A nanobody against an RNA polymerase alpha subunit C-terminal domain-containing protein

How does a small binder cover a greasy patch of helix while also satisfying the exposed strand backbone and the charged side chains beside it? That was the problem posed by this site on an RNA polymerase alpha subunit C-terminal domain-containing protein from Candidatus Moranbacteria.

The target sequence, possibly one domain of the protein: MNVEIKLSGITVNTLARMQIIFGNRLKIVNFSENTQLFDVIFISEFPDDNEPSLDEMFGLVIRVVNEVNIKTLNCSVDNIGLLSHTVNCLKRADINTVKDLIGQTERDLVRIMGVSSSTIEDIRKVLAKVGFTLKG

The starting nanobody: QVQLQESGGGLVQAGGSLRLSCAASGSLFSINYMGWYRQAPGKQRELVAAISSQGYEIYANSVKGRFTISRDNAANTVYLQMNSLKPEDTAVYYCNVGDTDRGGRKNSYWGQGTQVTVSS

Computed backbone of the complex, before any changes:
Amino acid sequence: MNVEIKLSGITVNTLARMQIIFGNRLKIVNFSENTQLFDVIFISEFPDDNEPSLDEMFGLVIRVVNEVNIKTLNCSVDNIGLLSHTVNCLKRADINTVKDLIGQTERDLVRIMGVSSSTIEDIRKVLAKVGFTLKG
Amino acid sequence: QVQLQESGGGLVQAGGSLRLSCAASGSLFSINYMGWYRQAPGKQRELVAAISSQGYEIYANSVKGRFTISRDNAANTVYLQMNSLKPEDTAVYYCNVGDTDRGGRKNSYWGQGTQVTVSS
């Protein structure tokens, strides 16, 4: 069963995470300048073998929203909008996921060959879009 | 007991609009969701739209972009705005309300249904 799900009151950080996970399946349908909040829609499939109750359907919706953060943390660093140079530096140092990256301090990162102040700025800018920061 | 009062059904031409209302009253403690199902003659009942207490909205794919669900929390009332109606939307529309009582039990209540007929 395919259903359209509308979520209201989404912050810019949550929206950025959802865009990474859902890609083209996510549409922005409203933005309020007063609150700085977004409304979005996406399509979800539910099992058909027993028609789920509304309790079960809303339970799955809540789990999908909560899983966006977990899925974002497990994303490769090359999928979040970092410059190619930054990605190459991180991967050479075995920093492969967002979770790995946010576990690093700036001091940890400046020890990596090829990392400069512009590399750090790229990392901070991209992480800030999705509501993460470096350790410490 | 819980009573669901449905209104707003009727006969409308294709392309027209209707607004359904369902007011919930009685022994309701914590409403978790309100929504609408429909059943056409000879067909299974199907979800149309629902809204949770958190404001999450679910729409069947057949009604997306045409129907809008909303809720007045103070009045315990759910609304279904139905635009661009098609003959395929002809059905009895049932209000459904989910409540968690004081003992933590989840209960589901159904309205008597309201007929919507869309003529070509």

Residues are numbered sequentially along each chain, with no antibody scheme. At the outset, the binder's CDR1, CDR2 and nearby framework covered a target helix bearing L54, M57 and F58, while its backbone paired with a target strand at E4 and K6. In each round, a script made a replacement in the best design so far, the incumbent. Every structure and outcome here came from computational prediction of the interface, and none was measured.

Round 1. E57P, in CDR2, was predicted to be deleterious. The binder's glutamate had rested against target K6, and their backbones had shared a hydrogen bond. With proline, the nanobody could not be placed reliably. Losing the glutamate side chain may have mattered, as may proline's constraint on the backbone.

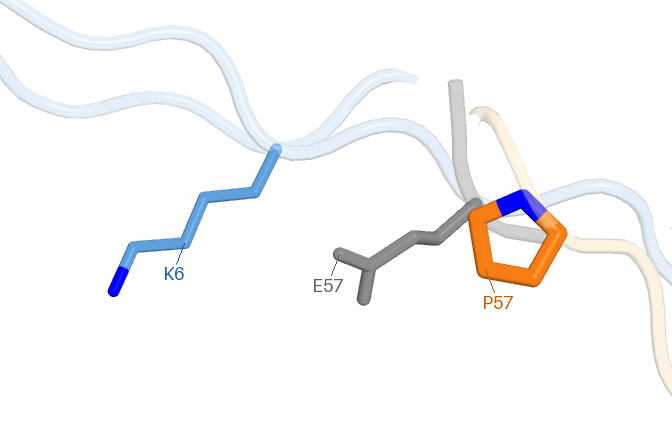
E57P beside target K6, with the old side chain in gray, the new one in orange and target residues in blue. Only one of the repeated predictions is pictured each time, with dashes for its possible hydrogen bonds; the text goes by what most predictions agree on, which may be fewer bonds.

Round 2. With S52E, also in CDR2, the modelled interaction got weaker. Serine had sat against target F58, and the variant found no dependable binding position. A longer, charged side chain was probably a poor neighbor for that nonpolar ring.

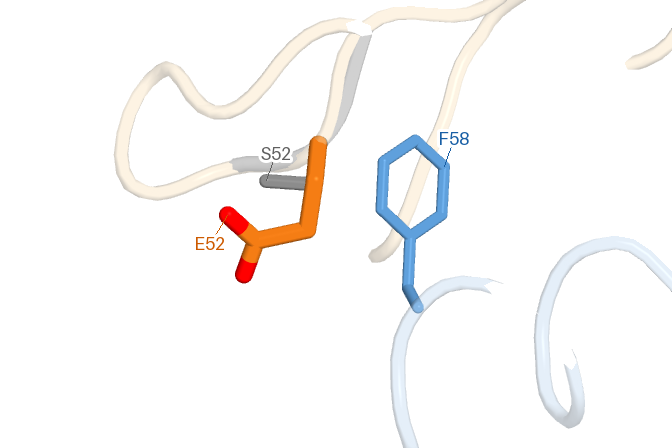
S52E, laid onto the earlier design's pose, with target F58.

Round 3. A50E made predicted affinity fall sharply. This CDR2 alanine had nestled against target L54 and F58, and no convincing complex emerged once it was replaced. Glutamate would presumably have crowded the spot and buried a charge among hydrophobic groups.

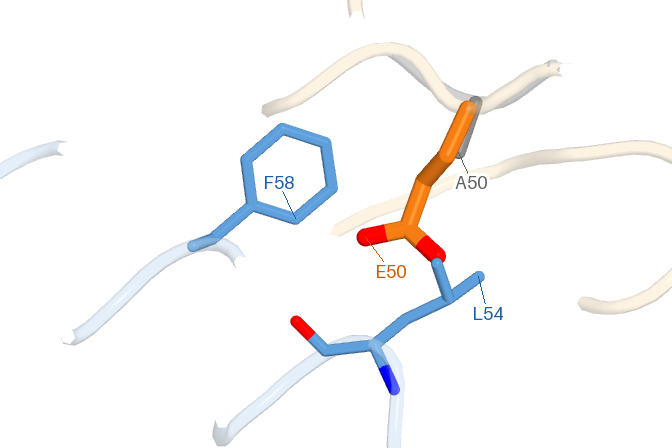
A50E, superimposed on the earlier design's pose, with target L54 and F58.

Round 4. K106Y, in CDR3, underperformed badly in silico. The lysine had only grazed target D55, yet the tyrosine variant had no trustworthy placement. Lost attraction between opposite charges was a plausible cause, though so faint a contact hardly explained the size of the drop.

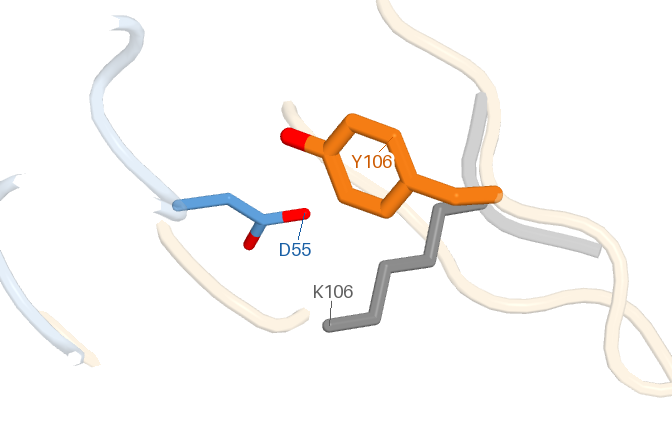
K106Y, laid onto the earlier design's pose, with target D55.

Round 5. Y33L, in CDR1, was predicted to be strongly deleterious. Tyrosine had lain across target L54, D55 and F58, whereas leucine left the binding arrangement uncertain. Hydrophobicity alone was apparently no substitute for a broad ring with a polar tip.

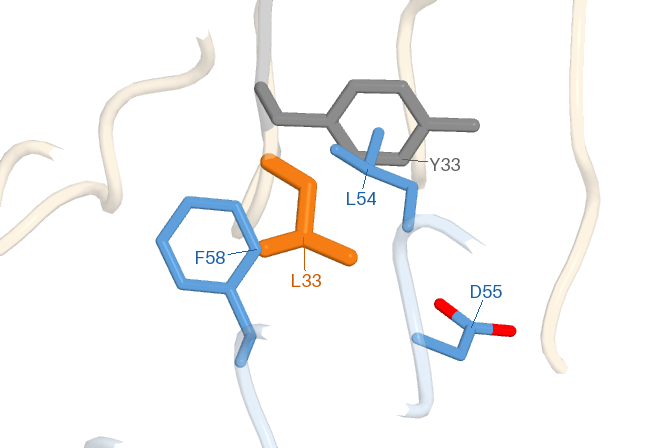
Y33L with target L54, D55 and F58.

Round 6. Predicted affinity fell with N32K, the neighboring CDR1 position. Asparagine had made only glancing contact with target D55, and the lysine variant yielded no reliable complex. A positive charge near an aspartate might have seemed attractive, and the contacts did not explain the loss.

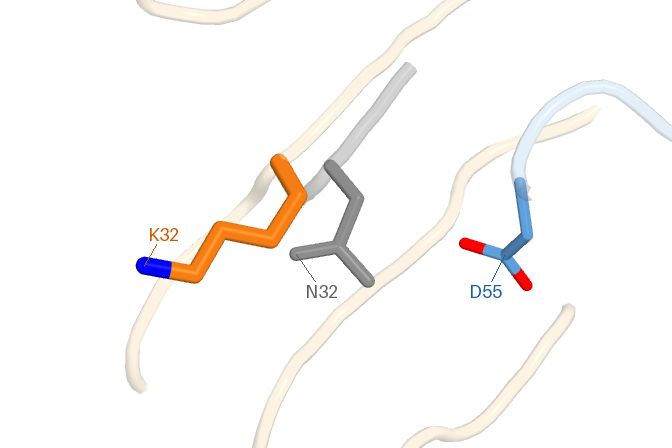
N32K with target D55.

Round 7. I58P, in CDR2, made the modelled interaction much weaker. The binder's isoleucine had bridged V3 on the target strand and M57 and F58 on the target helix. With proline, the docking was unresolved. Its short ring probably could not fill that space, and may also have distorted the binder's strand.

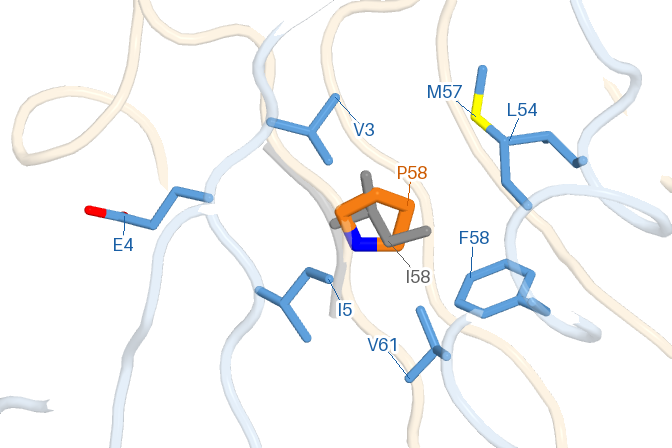
I58P, overlaid on the earlier design's pose, with target residues including V3, M57 and F58.

Round 8. I58Y outperformed the incumbent in silico and was carried forward. Tyrosine kept the contacts with target V3 and M57 and reached I5, though it no longer leaned on F58. Elsewhere, binder Q54 met target I62, and binder K64 formed a salt bridge with target E4. In exchange, binder Y37 left target L54, binder L47 left target M57, and binder Y59 lost its backbone hydrogen bond to target E4. The larger ring may have filled the space between strand and helix well enough to repay those losses.

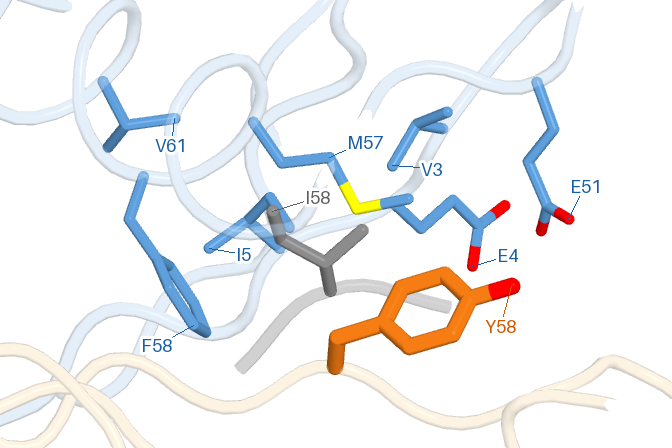
I58Y with target residues including V3, I5, M57 and F58.

Round 9. Y56F, in CDR2 of the new incumbent, lowered predicted affinity. Tyrosine had touched target L7, F58, V61 and I62. Phenylalanine gave up I62, kept the others and added target I10 and V65. Removing the hydroxyl seemed to shift the ring within this hydrophobic patch, but the contacts offered no clear reason for the decline.

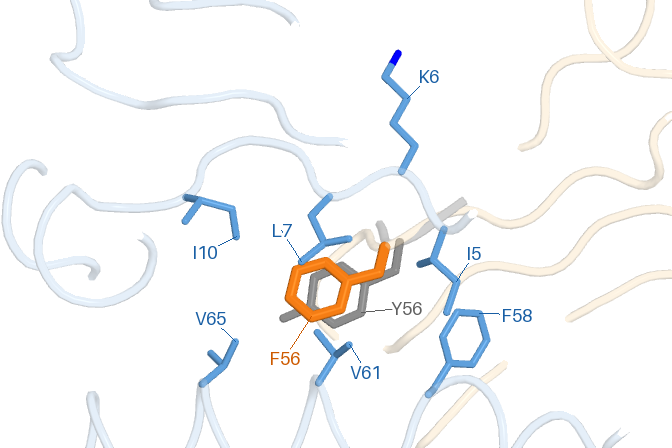
Y56F with target residues including L7, I10, F58, V61 and V65.

Round 10. Y56I underperformed by a wide margin in silico. Where tyrosine had spanned target L7, F58, V61 and I62, isoleucine gave no credible binding geometry. Taken with the previous round, this suggested that the patch needed the reach and flat face of an aromatic ring.

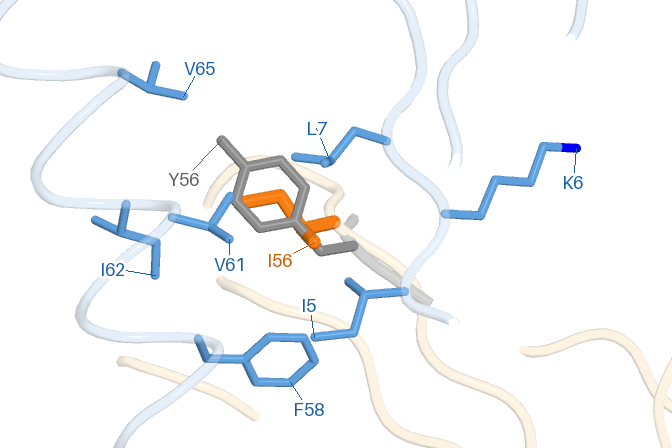
Y56I with target residues including L7, F58, V61 and I62.

Round 11. Predicted affinity fell steeply with S52D. As with glutamate, putting an acid in place of the serine beside target F58 left the complex ill defined. Since the shorter acid also did poorly, charge next to the ring seemed a likelier problem than length alone.

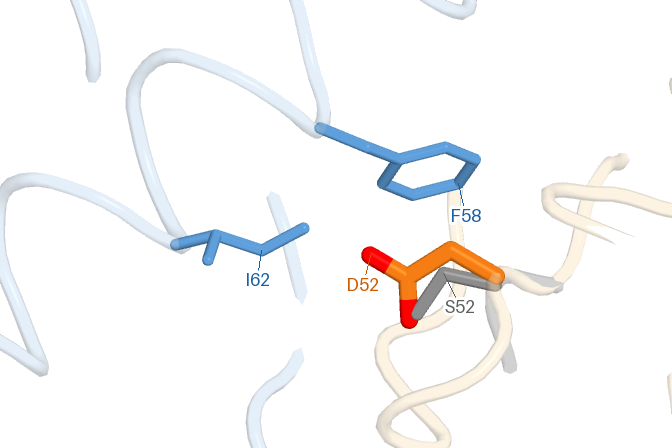
S52D, laid onto the earlier design's pose, with target F58 and I62.

Round 12. The modelled interaction got far weaker with Y33Q. In this incumbent the tyrosine covered target L54 and F58, and the glutamine variant could not be positioned with confidence. Neither a greasy nor a polar substitute had served, which pointed to a need for the ring.

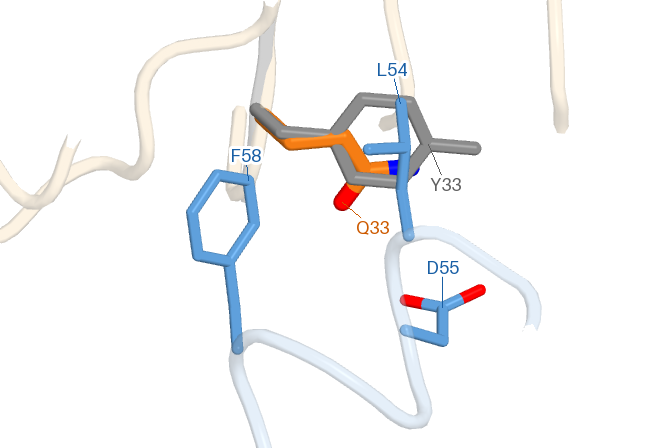
Y33Q, superimposed on the earlier design's pose, with target L54, D55 and F58.

Round 13. E57V was predicted to be highly deleterious. Valine has an ordinary backbone amide and could in principle have kept the hydrogen bond to target K6, yet no reliable complex appeared. Both replacements here had removed glutamate, so its charge or flexibility beside the target lysine may have been what counted.

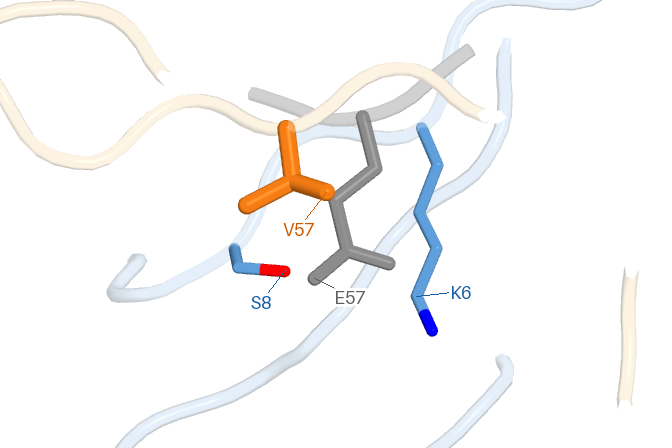
E57V with target K6 and S8.

Round 14. With G98V, in CDR3, predicted affinity rose, and the variant became the incumbent. Glycine had made no consistent contact, and valine merely brushed target L54. Around it, however, binder Y33 gained a hydrogen bond to target D55, while binder L47 gained a backbone hydrogen bond to target E51 and returned to target M57. Binder Y56 lost touch with target V61, and binder E57 stopped resting against target K6 but kept their backbone bond. Valine probably acted indirectly, perhaps by stiffening the base of CDR3 or supporting nearby side chains.

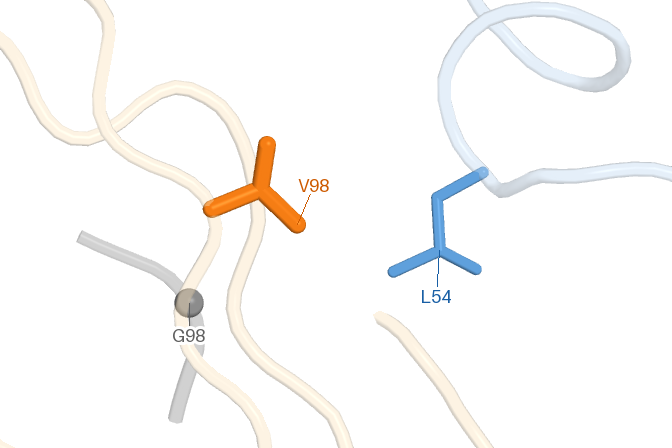
G98V with target L54.

Round 15. Y56F, now made alongside valine at binder position 98, was predicted to be neutral, and the incumbent stayed. Phenylalanine retained target L7, F58 and I62 and added I10 and V65, while binder L47 lost its hydrogen bond to target E51. Those changes may have cancelled out. The same replacement had underperformed earlier, so its cost appeared to depend on the surrounding design.

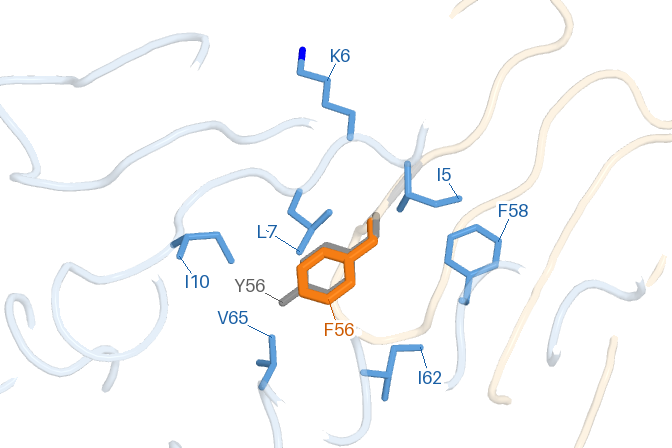
Y56F with target residues including L7, I10, F58, I62 and V65.

The best design overall was I58Y+G98V, which far outperformed the starting nanobody in silico and had a confidently predicted interface.

Its sequence: QVQLQESGGGLVQAGGSLRLSCAASGSLFSINYMGWYRQAPGKQRELVAAISSQGYEYYANSVKGRFTISRDNAANTVYLQMNSLKPEDTAVYYCNVVDTDRGGRKNSYWGQGTQVTVSS

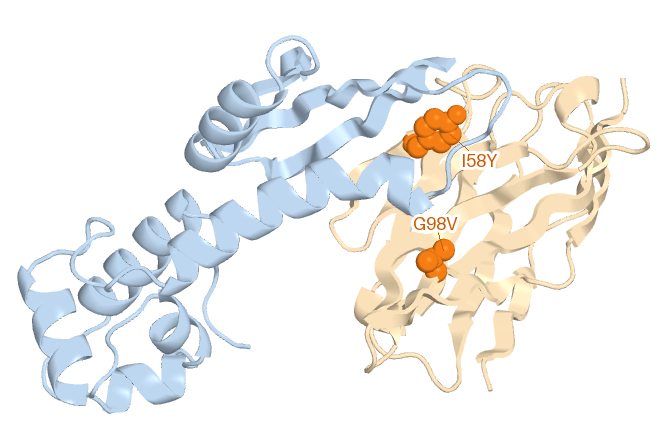
The whole final complex, with the target in pale blue, the binder in pale orange and the side chains changed by I58Y+G98V as orange spheres.

So what did this target want from a binder? The predictions favored aromatic side chains around its hydrophobic patch: binder Y33 over target L54 and F58, with a hydrogen bond to D55; binder Y56 against target L7, F58 and I62; and binder Y58 reaching from target V3 and I5 to M57 and, in the final complex, F58. At binder position 56, phenylalanine at best matched tyrosine. Between the rings, the models favored keeping binder A50 and S52 small and uncharged, with L47 covering target L54 and M57, and they preferred valine to glycine at binder position 98.

At the rim, the favored design paired binder E57 with the backbone of target K6, and set binder K64 and K106 in salt bridges with target E4 and D55, respectively. On the binder, the predictions argued against acids at 50 or 52, proline at 57 or 58, nonaromatic side chains at 33 or 56, lysine at 32, valine at 57 and tyrosine at 106.